# Fitting a nanobody to a mixed charged and hydrophobic surface

The target, a DUF3168 domain-containing protein from Methylocystaceae, presents strands and loops where leucines and valines lie among acidic and basic side chains. A binder has to cover nonpolar surface while compensating any charges it takes out of water. Every structure and outcome here comes from computational prediction, and none from an assay.

Target sequence: MTFAPVALHRAMRARLVATPAVIAAVPVAQIVDAQTRPEAPAVIQIGEGTALRENLTLSRRHARVLAKLDVWTLAGGTSAARNIAGLVADALRADLDLADGFRILDQQIERVVFSRDPSSERGHATLYVGVLIEEPIQ

Starting nanobody (VHH): QVQLQESGGGLVQAGGSLRLSCKASGITLSDYRTTWYRQAPGKERELVALIKPDGRTNTVDSVKGRFTISRDNVQNTVYLEMNNLKPEDTAVYYCNAGGLFSPYSYWGQGTQVTVSS

Here is the predicted structure of the unmutated complex.
């Protein structure tokens, strides 16, 4: 396992925080790691991602990472969550800039799922981002 | 029936050039990520270059600047232009069509590239 999921997580957060449309809808303080449970009208949770080693390289320098982002809303129901998910998807459409010599070879929004929390009337959207990452040369 | 057929391999001296082709039938390559892989004797298969449905491309660092991937949508063919070939480029080259997390993936049978020193 490499550090590719960490580089991806940092790049996704940096992109969302730097996107005016996103932070107008979800304040920077509410763009958080997946384990945080803030009591706010809107929250974006950024998961660490699941890395699948790309066994097609001799050096094992390539990783496929499936990252998950969750949008939660307290007011406005599923319509608010859908709107925010759209803003997130737009922000993540262009290939991200990874730090520490990691390079994106392919990036794609794999799926967006909308749901309603039956226990709390909260709006919920999940975005899955698939990324093929090349690790730095030594 | 889906078929990917690689061609254009052969023996070439170091510093030389080759153009590989991957012609598809049964699928439209512009709907897929198309990837060239290679496998040298005794080594694992490694990624070389890819072209996305929208036409954007990437190559791995080891061949960047020397290899170029392209697609001809009319001929339903993806190409790998290989320049300034080195003995370490010797391998069987495979064409693959599939998405990052797609359950469907199609492979060709491979074409041999041998670069003599």
């Amino acid at each position: 396992m490499t550090f590719a999921p960490v580089a991806l997580h940092r790049a996704m957060r940096a992109r969302l925080v730097a996107t005016p449309a996103v932070i107008a809808a979800v304040p920077v303080a509410q763009i958080v790691d997946a384990q945080t449970r803030p009591e706010a009208p809107a929250v974006i949770q950024i998961g660490e991602g699941t890395a699948l080693r790309e066994n097609l390289t001799l050096s094992r320098r390539h990783a496929r990472v499936l990252a998950k982002l969750d949008v939660w809303t307290l007011a406005g129901g599923t319509s608010a969550a859908r709107n925010i998910a759209g803003l997130v998807a737009d922000a993540l459409r262009a290939d991200l800039d990874l730090a520490d010599g990691f390079r994106i070879l392919d990036q794609q929004i794999e799926r967006v799922v909308f749901s309603r929390d039956p226990s709390s009337e909260r709006g919920h959207a999940t975005l899955y981002v698939g990324v093929l990452i090349e690790e730095p040369i030594q | 029936q889906v078929q990917l057929q690689e061609s254009g391999g052969g023996l070439v001296q170091a510093g030389g050039s080759l153009r590989l082709s991957c012609k598809a039938s049964g699928i439209t390559l512009s709907d897929y990520r198309t990837t060239w892989y290679r496998q040298a004797p005794g080594k694992e298969r490694e990624l070389v270059a890819l072209i996305k449905p929208d036409g954007r491309t990437n190559t791995v660092d080891s061949v960047k600047g020397r290899f170029t991937i392209s697609r001809d949508n009319v001929q339903n063919t993806v190409y790998l232009e290989m320049n300034n070939l080195k003995p370490e480029d010797t391998a069987v080259y495979y064409c693959n069509a599939g998405g990052l997390f797609s359950p469907y993936s199609y492979w060709g049978q491979g074409t041999q590239v041998t670069v003599s020193s």

Numbering is sequential along each chain, not an antibody scheme. Each step mutates the parent, meaning the best design so far, and is compared with it.

## Step 1: p.Arg33Leu

The CDR1 mutation p.Arg33Leu is predicted to be neutral, and the parent stays. Binder Arg33 lies against target Asp106 and forms a salt bridge with it, whereas leucine only grazes it. A new hydrogen bond from binder Tyr37 to target Arg64 may offset the loss.

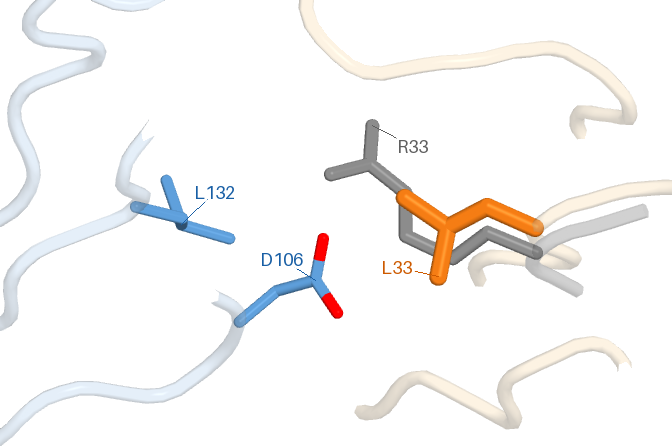
The p.Arg33Leu site, with the old side chain gray, the new one orange, and target Asp106 and Leu132 blue. Only one of the repeated predictions is pictured each time, with dashes for its possible hydrogen bonds; the text goes by what most predictions agree on, which may be fewer bonds.

## Step 2: p.Lys52Phe + p.Phe101Tyr

With p.Lys52Phe + p.Phe101Tyr, predicted affinity is lower. In the parent, CDR2 Lys52 pairs with target Asp95 and Asp106, while CDR3 Phe101 nestles among target Leu52, Arg64, Val65, Leu66, Glu110 and Gly130. The variant cannot be placed reliably, and either the lost charge or the added hydroxyl could be responsible.

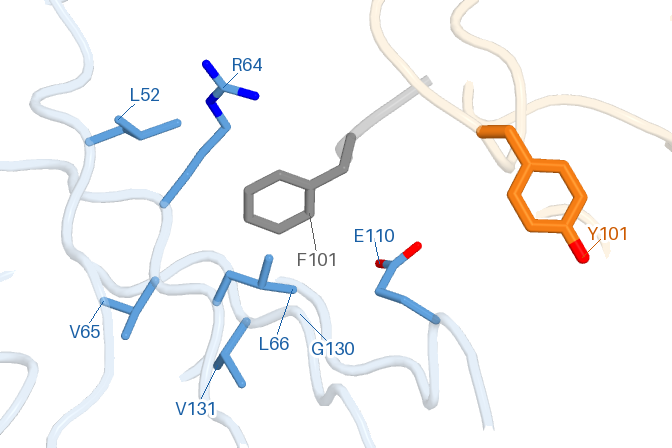
Here p.Phe101Tyr is overlaid on the parent's pose, near target Leu52, Leu66 and Glu110.

## Step 3: p.Lys52Tyr

On its own, p.Lys52Tyr underperforms in silico. Tyrosine cannot replace lysine's salt bridges to target Asp95 and Asp106, and no dependable binding mode emerges. These acids probably need a positive partner.

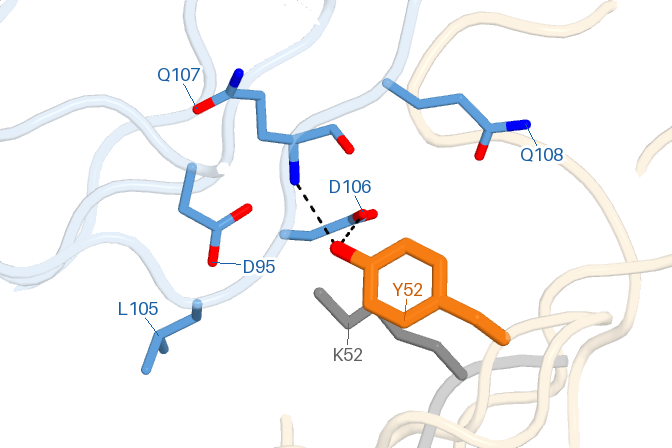
The p.Lys52Tyr site beside target Asp95, Leu105 and Asp106.

## Step 4: p.Leu50Met + p.Phe101Tyr

The pair p.Leu50Met + p.Phe101Tyr is computed to be unfavorable. Leu50 in CDR2 only brushes target Leu105 and Leu132, whereas binder Phe101 is well surrounded. That makes the more polar ring a suspect, but the variant's placement is uncertain and the flexible methionine cannot be cleared.

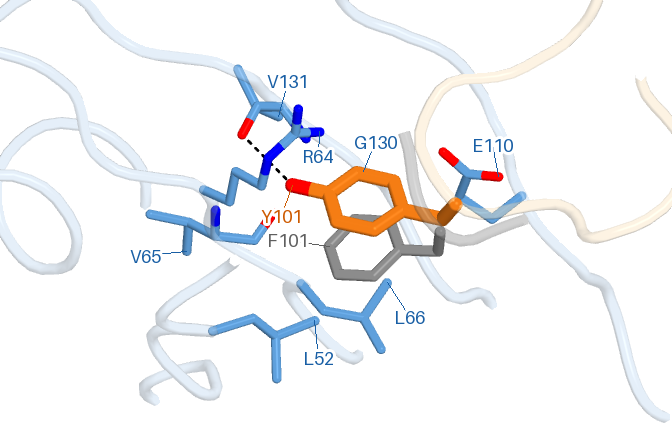
A view of p.Phe101Tyr among target Arg64, Val65, Leu66 and Gly130.

## Step 5: p.Thr59Leu + p.Phe101Lys

The p.Thr59Leu + p.Phe101Lys variant is expected to be a weaker binder. CDR2 Thr59 hydrogen-bonds to target Arg103 through its backbone, which leucine could in principle also do. Putting lysine's charge near target Leu66 seems the likelier problem, though there is no trustworthy complex to check.

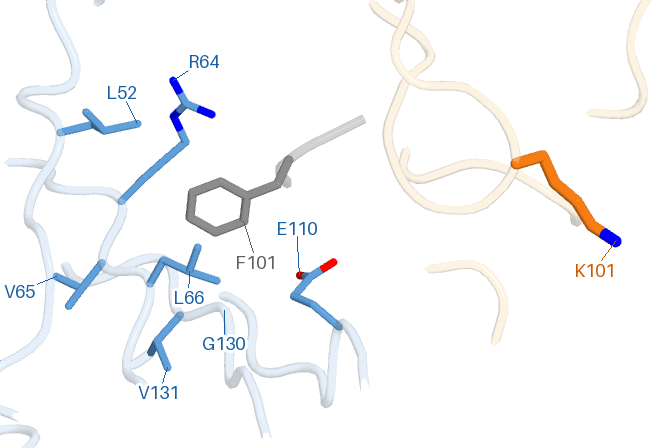
An overlay of p.Phe101Lys on the parent's pose, with target Arg64, Leu66 and Glu110.

## Step 6: p.Asn58Asp + p.Phe101Tyr

Together, p.Asn58Asp + p.Phe101Tyr are predicted to be deleterious. CDR2 Asn58 hydrogen-bonds to target Arg103 and the backbone of target Leu105. Aspartate keeps the shape but lacks the amide donor, which may matter. The variant has no convincing placement, and this effect cannot be separated from the tyrosine's.

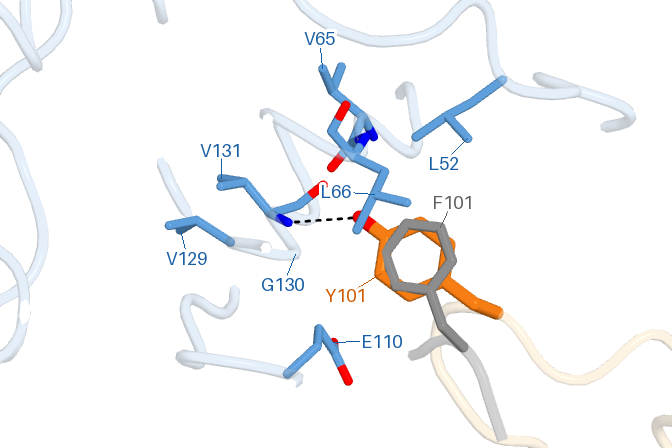
The p.Phe101Tyr site with target Leu66, Glu110, Val129 and Gly130.

## Step 7: p.Phe101Ala

Predicted affinity is lower for p.Phe101Ala. Trimming the side chain to a methyl removes the ring that rests on target Leu52, Val65 and Leu66, and the binding geometry becomes uncertain. As a single mutation, it suggests that filling this space matters.

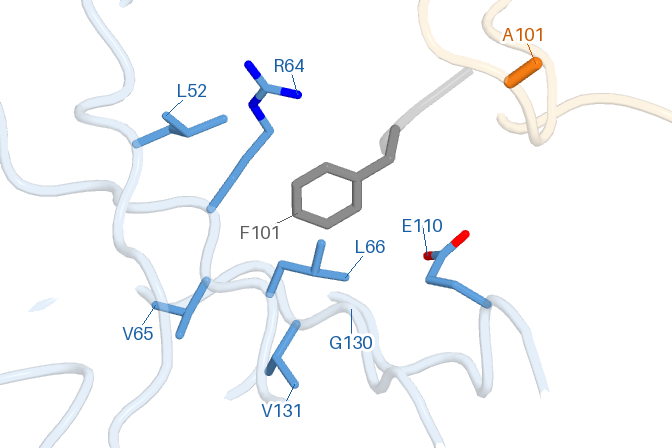
Here p.Phe101Ala is superimposed on the parent's pose, beside target Leu52, Val65 and Leu66.

## Step 8: p.Arg33Tyr + p.Phe101Asn

In silico, p.Arg33Tyr + p.Phe101Asn underperforms. The binder gives up Arg33's charge beside target Asp106, trades its Phe101 ring for a small polar amide, and is no longer docked reliably. Since position 33 tolerates leucine, the asparagine is the more plausible cause.

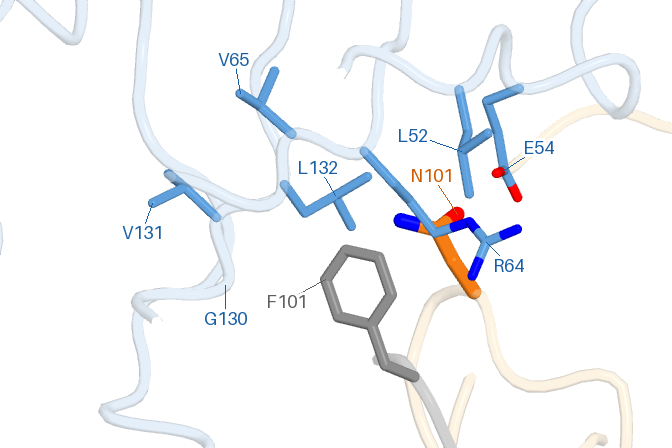
An overlay of p.Phe101Asn on the parent's pose, near target Leu52, Arg64 and Val131.

## Step 9: p.Phe101Glu

The mutation p.Phe101Glu is computed to be unfavorable, so the starting design remains the parent. No credible complex replaces the old ring contacts. A carboxylate would presumably be costly to bury against target Leu66 and be repelled by target Glu110.

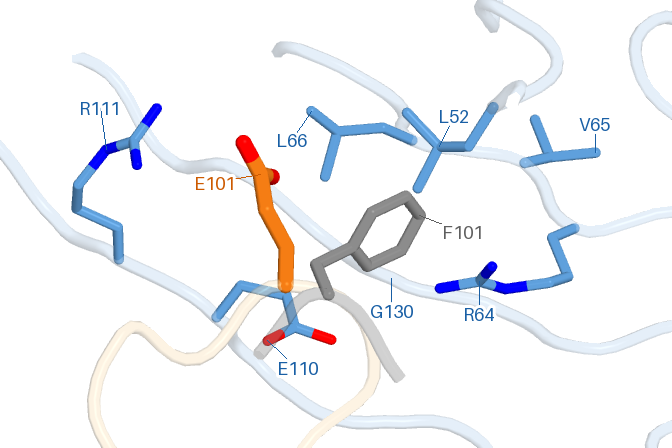
A view of p.Phe101Glu with target Arg64, Leu66, Glu110 and Arg111.

## Step 10: p.Lys52Arg

The mutation p.Lys52Arg is predicted to be beneficial and is carried forward. Arginine keeps the salt bridges to target Asp95 and Asp106 and adds a hydrogen bond to the backbone of target Leu105. Its broad guanidinium group offers the same charge with more donors, which likely explains the gain. Elsewhere, binder Asp61 loses its packing against target Glu134.

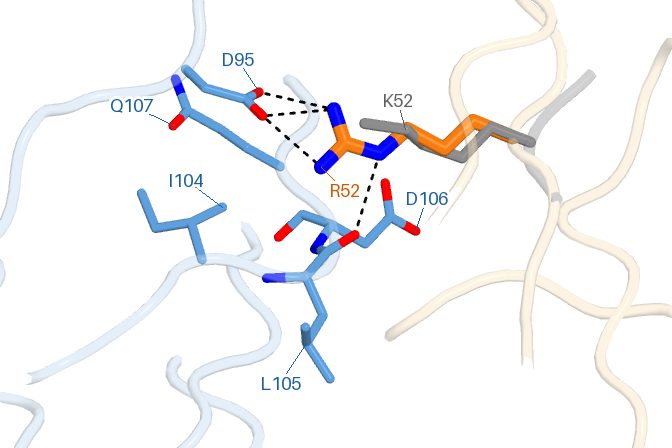
The p.Lys52Arg site beside target Asp95, Leu105 and Asp106.

## Step 11: p.Arg56Lys

Predicted affinity is essentially unchanged by p.Arg56Lys in CDR2, and it is not kept. Binder Arg56 forms a salt bridge with target Asp95, which lysine hardly reaches. The bridge appears dispensable, perhaps because binder Arg52 already engages that acid.

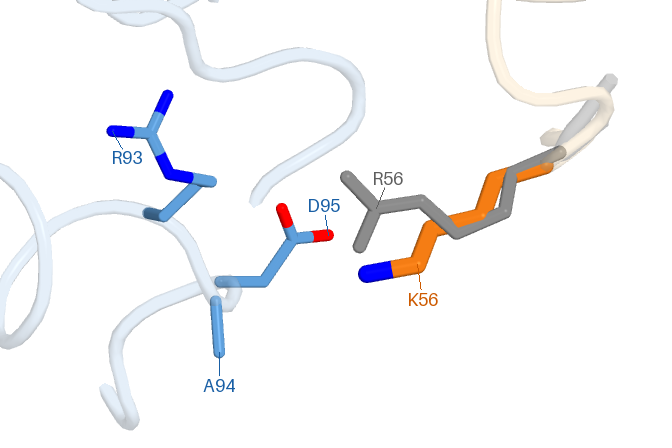
A view of p.Arg56Lys near target Arg93, Ala94 and Asp95.

## Step 12: p.Leu50Ile + p.Arg56Glu

The combination p.Leu50Ile + p.Arg56Glu outperforms the parent in silico and replaces it. Where binder Leu50 leans on target Leu105, the β-branched isoleucine also reaches target Asp106. Binder Glu56 gives up the bridge to target Asp95 and finds no lasting partner.

Nearby, binder Arg33 gains packing and a hydrogen bond with target Gln108, binder Leu47 meets target His62, and binder Asn58 loses its hydrogen bond to target Arg103. The interface may be settling more snugly, but neither mutation can take the credit alone.

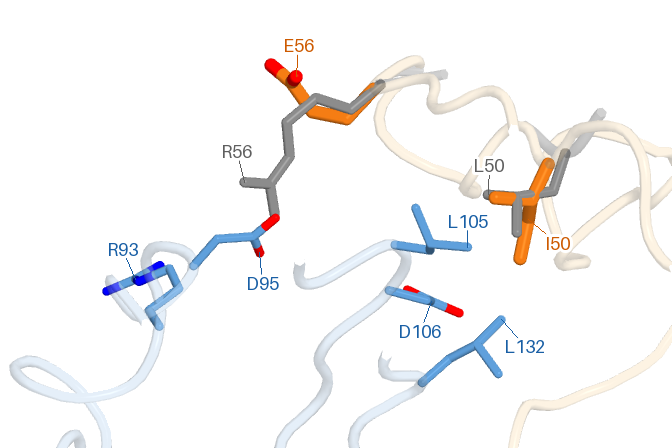
The p.Leu50Ile + p.Arg56Glu sites with target Arg93, Asp95, Leu105 and Asp106.

## Step 13: p.Arg52Tyr + p.Phe101Arg

With p.Arg52Tyr + p.Phe101Arg, the nanobody is expected to be a far weaker binder. It loses both the cation facing target Asp95 and Asp106 and the nonpolar ring against target Leu66, and cannot be positioned with confidence. Disturbing both regions at once may account for the large drop.

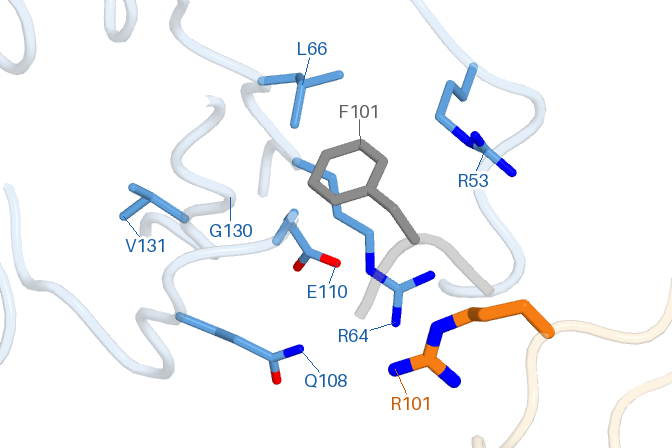
Here p.Phe101Arg is overlaid on the parent's pose, near target Arg64, Leu66 and Glu110.

## Step 14: p.Phe101Leu + p.Ser105Arg

Predicted affinity is higher with p.Phe101Leu + p.Ser105Arg, and this CDR3 variant becomes the parent. Leucine retains the ring's contacts with target Leu66, Glu110 and Gly130 but releases Arg64 and Val65. Binder Pro103 now rests on target Arg64, and binder Leu100 adds target Gln107.

A smaller hydrophobe may let the loop seat better, although the leucine is not tested alone. Neither serine nor arginine at binder position 105 touches the target consistently, so any contribution there is unexplained.

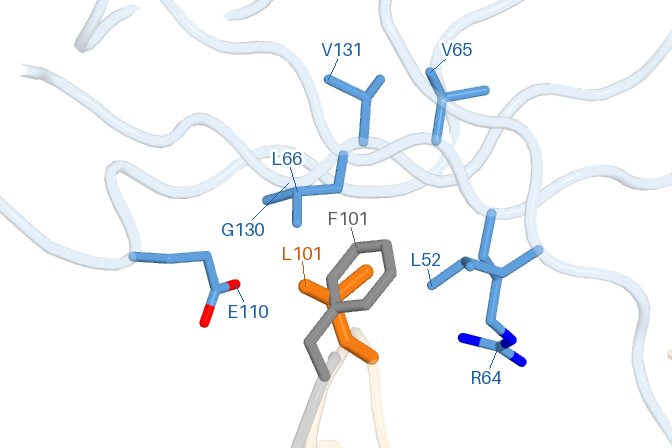
The p.Phe101Leu site among target Arg64, Leu66, Glu110 and Gly130.

## Step 15: p.Leu101Tyr + p.Tyr104Gln

The pair p.Leu101Tyr + p.Tyr104Gln is predicted to be deleterious and is dropped. Binder Tyr101 keeps target Leu66 and Glu110, adds Leu56, Arg64 and Val65, and makes a backbone hydrogen bond to Glu110, but leaves Gly130.

Meanwhile, binder Gln104 loses Tyr104's packing on target Leu56, binder Pro103 leaves target Arg64, and binder Arg105 comes near that same positive residue. These costs may outweigh the tyrosine's wider reach.

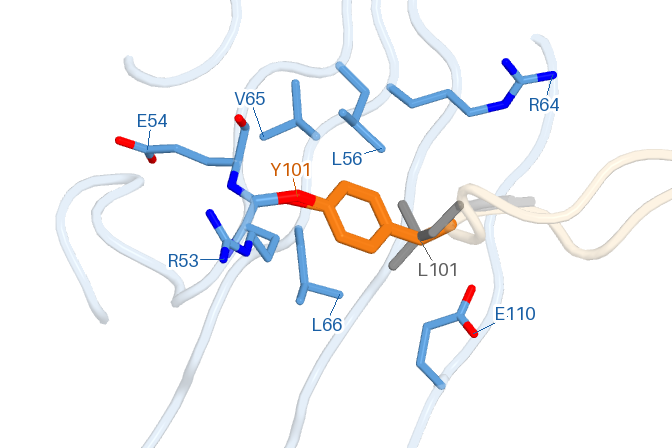
A view of p.Leu101Tyr with target Leu56, Arg64, Leu66 and Glu110.

## What this target wants from a binder

The best design comes from step 14 and carries p.Leu50Ile + p.Lys52Arg + p.Arg56Glu + p.Phe101Leu + p.Ser105Arg. It far outperforms the start in silico, with moderate confidence in the modelled interface.

Final sequence: QVQLQESGGGLVQAGGSLRLSCKASGITLSDYRTTWYRQAPGKERELVAIIRPDGETNTVDSVKGRFTISRDNVQNTVYLEMNNLKPEDTAVYYCNAGGLLSPYRYWGQGTQVTVSS

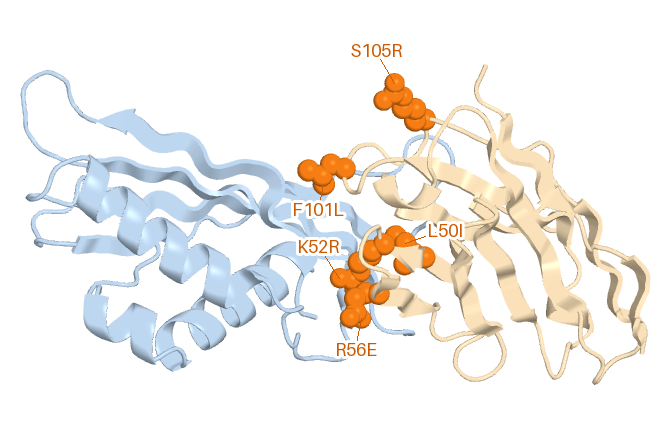
The final complex, with the target pale blue, the binder pale orange, and mutated side chains as orange spheres.

The predictions favor a cation at binder position 52, preferably arginine, to engage target Asp95, Asp106 and the Leu105 backbone. At binder position 101 they favor a substantial nonpolar side chain against target Leu66, Glu110 and Gly130: phenylalanine serves, and the best design has leucine.

Around these anchors, binder Arg33, Ile50, Asn58 and Leu100 cover the target strand from Leu105 to Gln108. Framework Asp61 pairs with target Arg61 and Arg103, and the binder's aromatic Tyr104 and Trp107 cover target Leu56. Binder position 56 needs no positive charge.

The predictions argue against aromatics at binder position 52 and tiny or charged residues at 101. Tyrosine or asparagine at 101 and glutamine at 104 also look risky, although each appears only alongside another mutation.